# Mutations in a minibinder against a nuclear transport factor 2 family protein

The binder covered a surface of strands, a helix and adjoining loops on its target, a nuclear transport factor 2 family protein from Cytophagales. This surface combined nonpolar methionine, phenylalanine and isoleucine side chains with many lysines and arginines. The 64-residue minibinder consisted of two helices followed by a C-terminal loop.

Target sequence: MKNSLLLASCLVLLTTTAWSQADDKQAINAVIKTLFDGMYEGDSSKVHSVFDESATMATVARNKMGEPVLRRESSMNGMLKAIGTPRKEKMTEEFWNVNIQLDGDFAQAWCDYAFYIDHTFSHCGVDAFQLYKTKDGWKIFHLADTRRKDGCNIPEEIKTKHSK

Starting binder sequence: GGGDSEEDNSIIRKLYDEFKAEEEKAKAKAKKTDDKEEKKKAQDKAETYRAFKDYLYVPPAVGE

All structures and binding outcomes were computational estimates, and none was measured experimentally. Each mutant was made from, and compared with, the incumbent, meaning the best design up to that point. Mutations were carried forward only when a mutant became the new incumbent.

## D8K + E64L

The D8K + E64L mutant was a poorer predicted binder than the starting design. In the binder's first helix, Lys8 lay against target Thr120 as Asp8 had, while neither Glu64 nor Leu64 at the binder's C-terminus made a lasting contact. Binder Asn9, however, lost its hydrogen bond to target Lys149. Reversing the neighboring charge may have disturbed that bond, but the effects of the two mutations could not be separated.

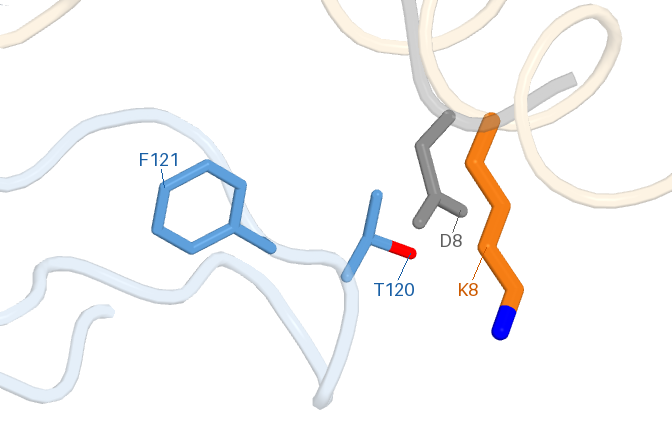
D8K beside target Thr120 and Phe121, with the old side chain in gray, the new one in orange and target residues in blue. Here and below, any dashes link polar atoms that lie close in one sampled model; the text goes by what most predictions agree on, which may be fewer bonds.

## A51R + L56Q

A51R + L56Q was computed to be strongly unfavorable. Ala51, in the binder's second helix, had rested on target Gly78. In the following loop, Leu56 had touched target Ile117 and hydrogen-bonded through its backbone to target Arg147. The mutant could not be placed reliably on the target. Arginine may have been too large for the close approach to glycine, and glutamine too polar for an isoleucine partner.

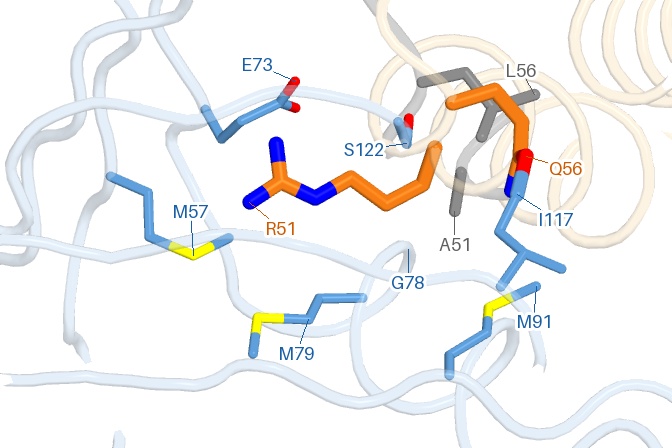
A51R and L56Q among target residues including Gly78, Met79, Met91 and Ile117.

## L15E + E18R

Predicted affinity decreased sharply with L15E + E18R. In the incumbent's first helix, Leu15 had covered target Ile117 and Glu18 had formed a salt bridge with target Arg87. No dependable binding geometry emerged for the mutant. A charge against a nonpolar side chain, or an arginine facing another arginine, could each have accounted for the loss.

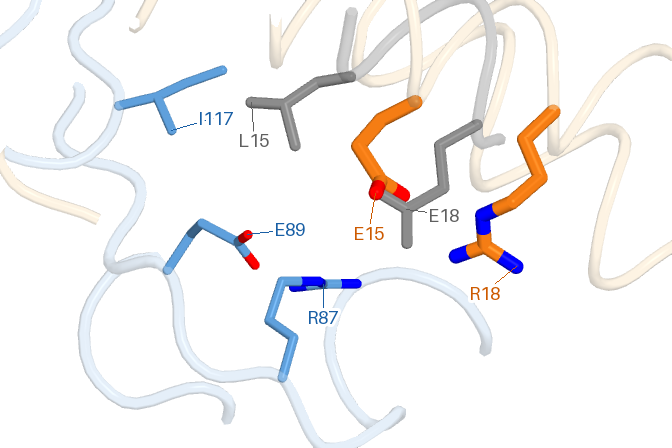
L15E and E18R with target Arg87, Glu89 and Ile117.

## E47R

E47R came out far behind in the prediction. Glu47, in the binder's second helix, had sat against target Gly78 and near the like-charged target Glu73, so a positive residue might have seemed a better match. The mutant's position on the target was nevertheless uncertain, and the contacts did not explain why. Repulsion from nearby target Lys81 was one possibility.

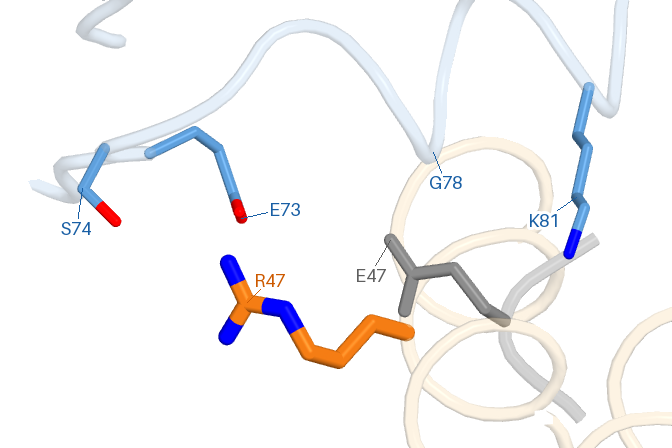
E47R with target Glu73, Ser74, Gly78 and Lys81.

## N9V + D44F

Together, N9V + D44F were predicted to destabilize the complex severely. Binder Asn9 had hydrogen-bonded to target Lys149, and binder Asp44, on the second helix, had formed a salt bridge with target Lys81. Neither nonpolar replacement could supply such a side-chain interaction, which may be why the mutant had no well-defined binding mode.

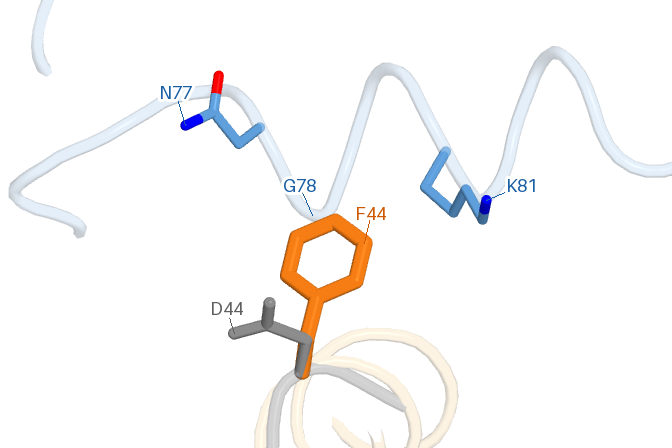
D44F near target Asn77, Gly78 and Lys81, with the old binder superimposed on the new pose.

## T48F + Y57L

T48F + Y57L gave a much poorer predicted binder. Thr48, in the binder's second helix, had touched target Thr85. Binder Tyr57 had reached from the loop to target Ala61, His123, Arg147, Arg148 and Lys149, and had hydrogen-bonded to the backbone of target Arg62. The new contacts could not be assigned with confidence. Loss of the tyrosine's broad ring and hydroxyl was a plausible cause, although added bulk at position 48 may have contributed.

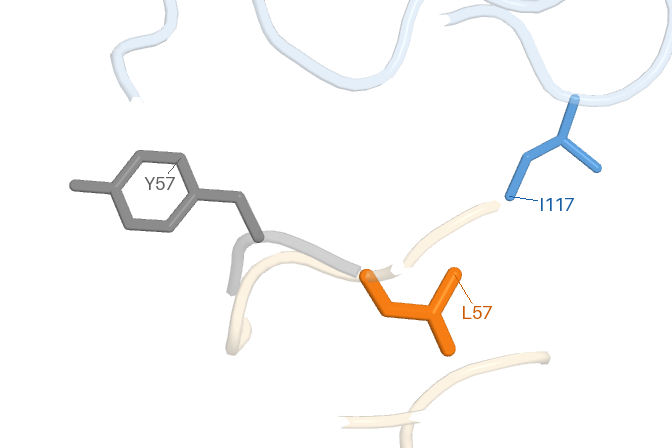
Y57L near target Ile117, with the old binder overlaid on the new pose.

## T48Y

With T48Y, predicted affinity decreased. Binder Tyr48 kept the threonine's contact with target Thr85 and also reached target Lys81 and Ala82, but the binder shifted. Its Phe52 left target Thr85, its Tyr55 left target Met91, and its Leu56 backbone lost the hydrogen bond to target Arg147. The large ring apparently gained local contact at the expense of the fit farther along the chain.

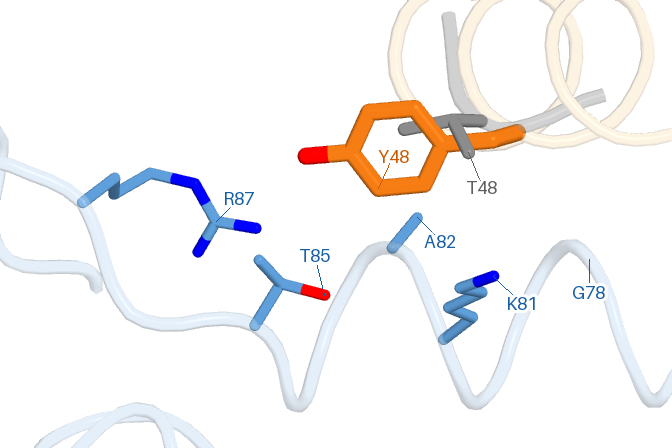
T48Y with target Gly78, Lys81, Ala82, Thr85 and Arg87.

## D44Y

D44Y was computed to be highly unfavorable. It removed the carboxylate that had paired binder Asp44 with target Lys81, and no convincing placement of the binder remained. This echoed the mutant containing D44F and showed that an aromatic residue here was enough for a large predicted loss. Either the missing salt bridge or the added bulk could have been responsible.

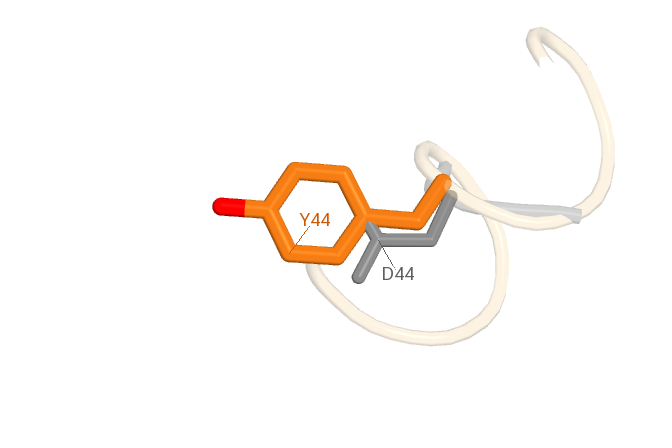
D44Y with the old binder superimposed on the new pose and no target residue close enough to be drawn.

## F52R

F52R was predicted to stabilize the complex, and this mutant became the incumbent. Phe52, in the binder's second helix, had lain against target Ala82, Thr85, Arg87 and Met91. Arg52 still touched target Ala82 and Arg87, and it formed hydrogen bonds to the target backbone at Ala82 and Thr85. Arginine can pack with its long stem while donating hydrogen bonds to exposed carbonyls, which probably outweighed the like charge of target Arg87.

Elsewhere, binder Asp8 gained a salt bridge with target Lys164, and binder Ile12 and Thr48 reached target Phe121 and Lys81, respectively. Target Arg87 lost its salt bridge with binder Glu18 and its contact with binder Phe19.

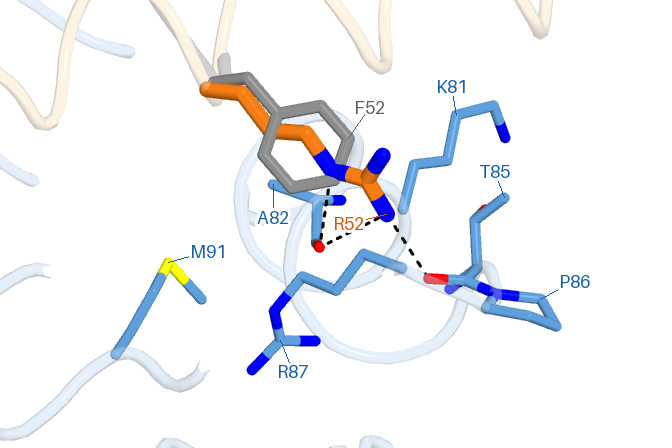
F52R among target residues including Ala82, Thr85, Arg87 and Met91.

## D54Q + L56Q

Against the F52R incumbent, D54Q + L56Q fell far behind in the prediction. Asp54, at the end of the binder's second helix, had touched target Arg71 and hydrogen-bonded through its backbone to both Arg71 and Arg147 of the target. Gln54 kept only the bond to Arg147. Binder Gln56 merely grazed target Met91, Phe115, Ile117 and Ser122, and lacked the leucine's backbone bond to Arg147.

Although binder Ile12 gained contact with target Ile117, binder Arg52 lost its hydrogen bond to target Ala82, and binder Tyr55 lost its interactions with target Ala82 and Arg147. Both mutants containing L56Q fared badly, suggesting a need for a nonpolar residue there, but neither isolated it.

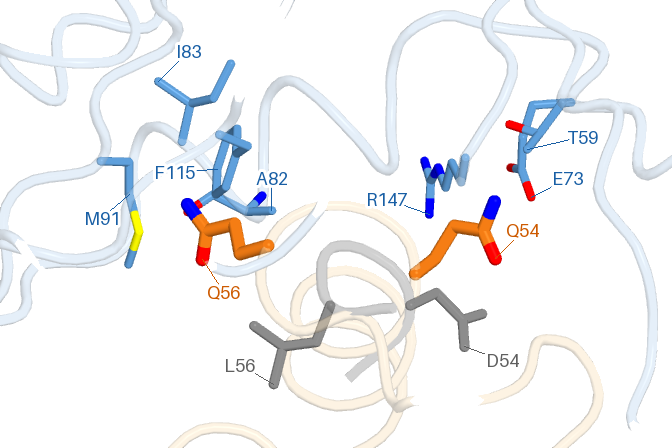
D54Q and L56Q near target Glu73, Met91, Phe115 and Arg147, with the old binder overlaid on the new pose.

## D4V + I12H

A large decrease in predicted affinity followed D4V + I12H. Asp4, in the binder's N-terminal loop, had contacted target Lys149, and Ile12 of its first helix had nestled against target Thr120, Phe121 and Ser122. The mutant had no reliable bound orientation. The polar histidine ring may have fitted the isoleucine's site poorly, or the loss of an acid beside a lysine may have mattered.

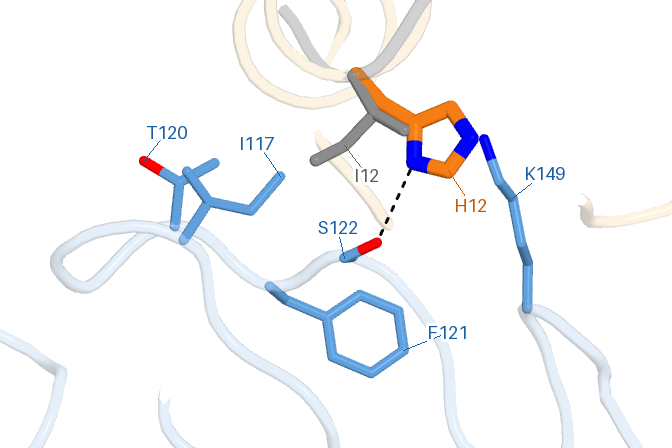
I12H with target Ile117, Thr120, Phe121, Ser122 and Lys149.

## Y55M

Y55M produced a better predicted binder and was carried forward with F52R. Tyr55, the last residue of the binder's second helix, had contacted target Met79, Ala82, Met91 and Phe115. Met55 retained only Met91 and Phe115, along with the backbone hydrogen bond to target Arg147. The contacts alone did not explain the gain, but a flexible, nonpolar side chain may have suited this hydrophobic patch better than a rigid ring bearing a hydroxyl.

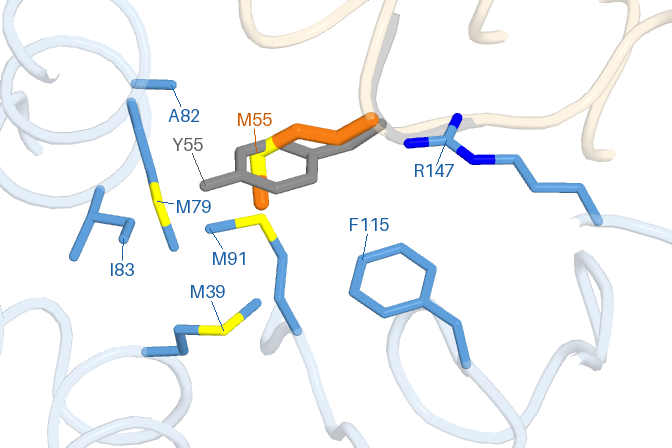
Y55M among target residues including Met79, Ala82, Met91, Phe115 and Arg147.

## D8Q

D8Q left predicted affinity essentially unchanged and was not kept. Binder Gln8 touched target Thr120 just as Asp8 had. The salt bridge to target Lys164 was already absent from this incumbent, consistent with a negative charge being dispensable here.

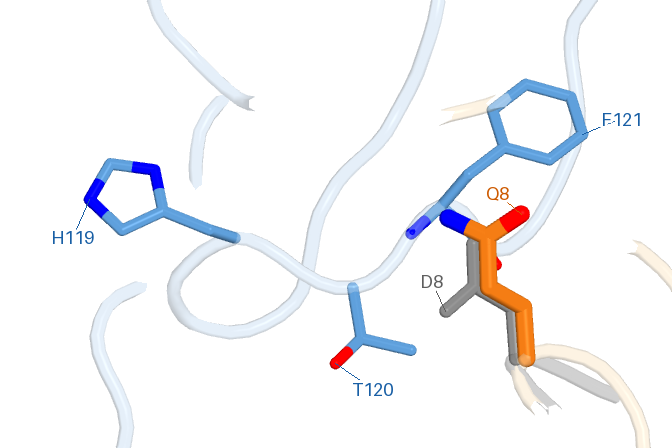
D8Q with target His119, Thr120 and Phe121.

## I11T

The I11T mutant came out about level in the prediction, so the incumbent stood. At this position in the binder's first helix, both residues rested on target Thr120. Threonine shares isoleucine's branching near the backbone, which seemed sufficient for this limited contact.

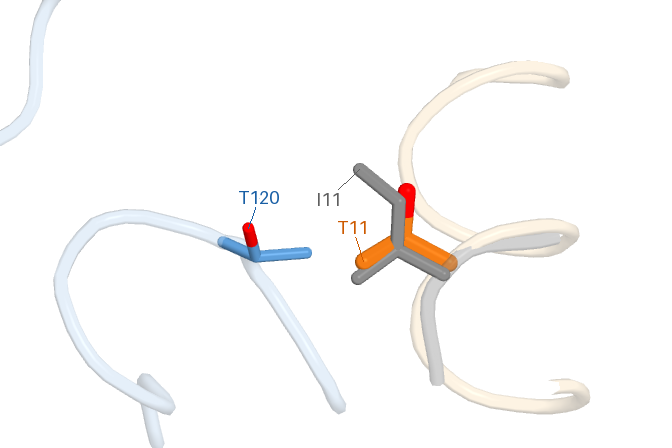
I11T beside target Thr120.

## G1D + P60D

Predicted affinity increased with G1D + P60D, and both mutations joined the incumbent. Binder Gly1 had made no persistent contact, whereas Asp1 hydrogen-bonded to the backbone of target Asn153. In the binder's C-terminal loop, Pro60 had touched target Asn63 and shared a backbone-to-backbone hydrogen bond with target Lys64. Asp60 instead lay against that lysine.

The backbone bond passed to binder Pro59, which gave up its packing against target Asn63 and Lys64, and binder Val62 moved from target Met65 to target Asn63 and Val69. The N-terminal bond, the rearranged loop or added negative charge near a basic surface could have helped, and neither mutation could be credited alone.

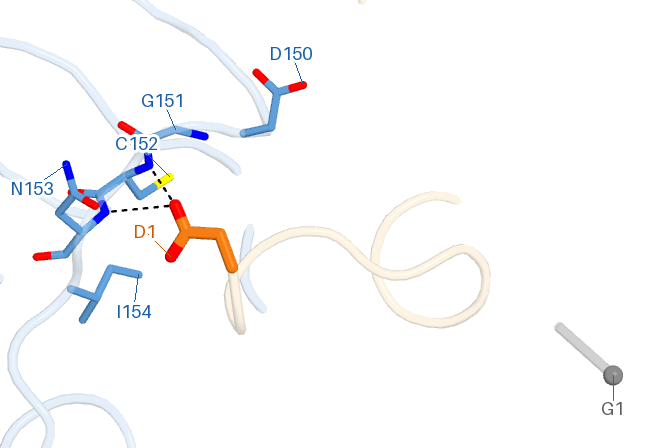
G1D near target Asp150 through Ile154, with the old binder superimposed on the new pose.

## F19I

F19I was computed to be roughly neutral and was not retained. Phe19, in the binder's first helix, had only brushed target Glu89, and Ile19 had no consistent partner. Binder Arg52 also stopped packing against target Ala82, without evident cost. Position 19 appeared peripheral in this incumbent.

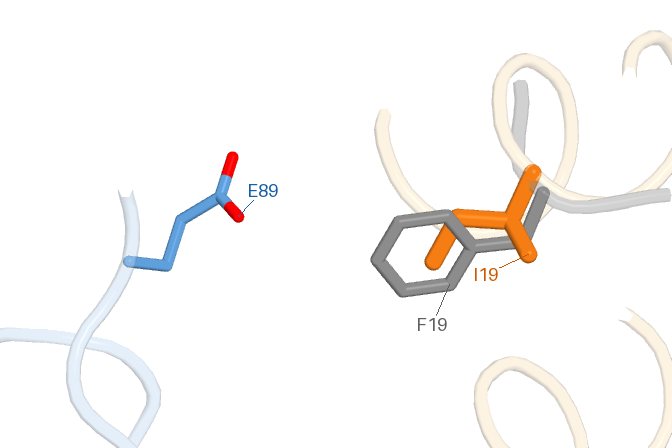
F19I beside target Glu89.

## E64K

E64K made no appreciable difference to predicted binding, leaving the incumbent in place. Neither glutamate nor lysine at the binder's C-terminus engaged the target steadily, which probably explained why the charge reversal was tolerated.

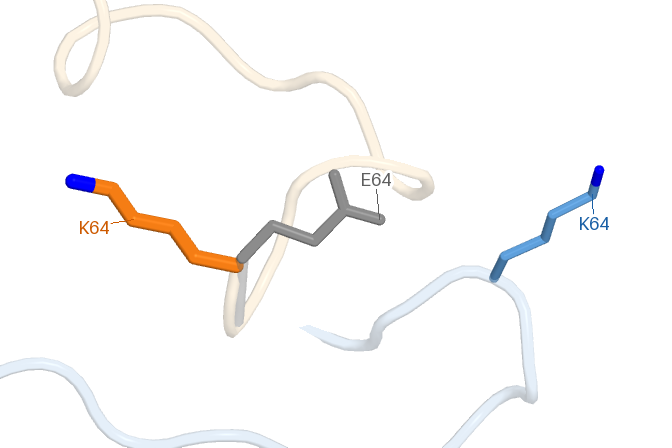
Binder mutation E64K with the target's Lys64.

## The final design and the target's preferences

The best design carried G1D + F52R + Y55M + P60D. It was a far better predicted binder than the starting design, and its interface was modelled with confidence.

Final binder sequence: DGGDSEEDNSIIRKLYDEFKAEEEKAKAKAKKTDDKEEKKKAQDKAETYRARKDMLYVPDAVGE

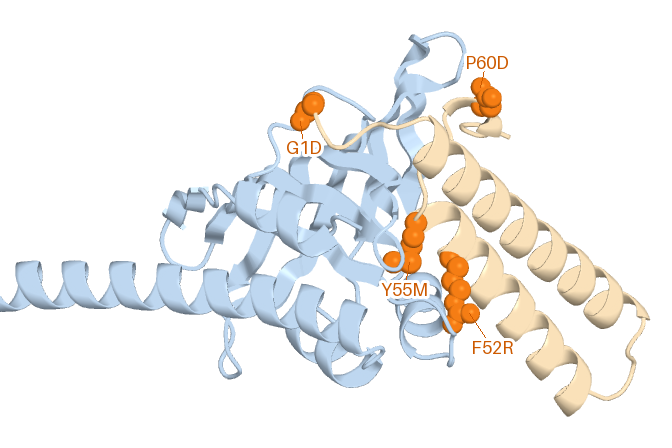
The whole final complex, with the target in pale blue, the binder in pale orange and side chains that differ from the start as orange spheres.

The predictions favored an interface carried by the binder's second helix and following loop, with support from the first helix. They preferred arginine to phenylalanine at position 52, where it bonded to the target backbone at Ala82 and Thr85, and methionine to tyrosine at 55, against target Met91 and Phe115. They also favored keeping binder Asp44 and Glu47 near target Lys81, and a compact threonine at 48.

Evidence from paired mutations was less specific. It supported nonpolar binder residues at 12, 15 and 56 around target Ile117, a small residue at 51 opposite target Gly78, tyrosine at 57 and aspartates at 1 and 60. Binder positions 8, 11, 19 and 64 each tolerated the single mutation tested. The predictions argued against aromatic residues at 44 and 48, arginine at 47 and, more tentatively, bulk at 51 or polar side chains facing target Ile117.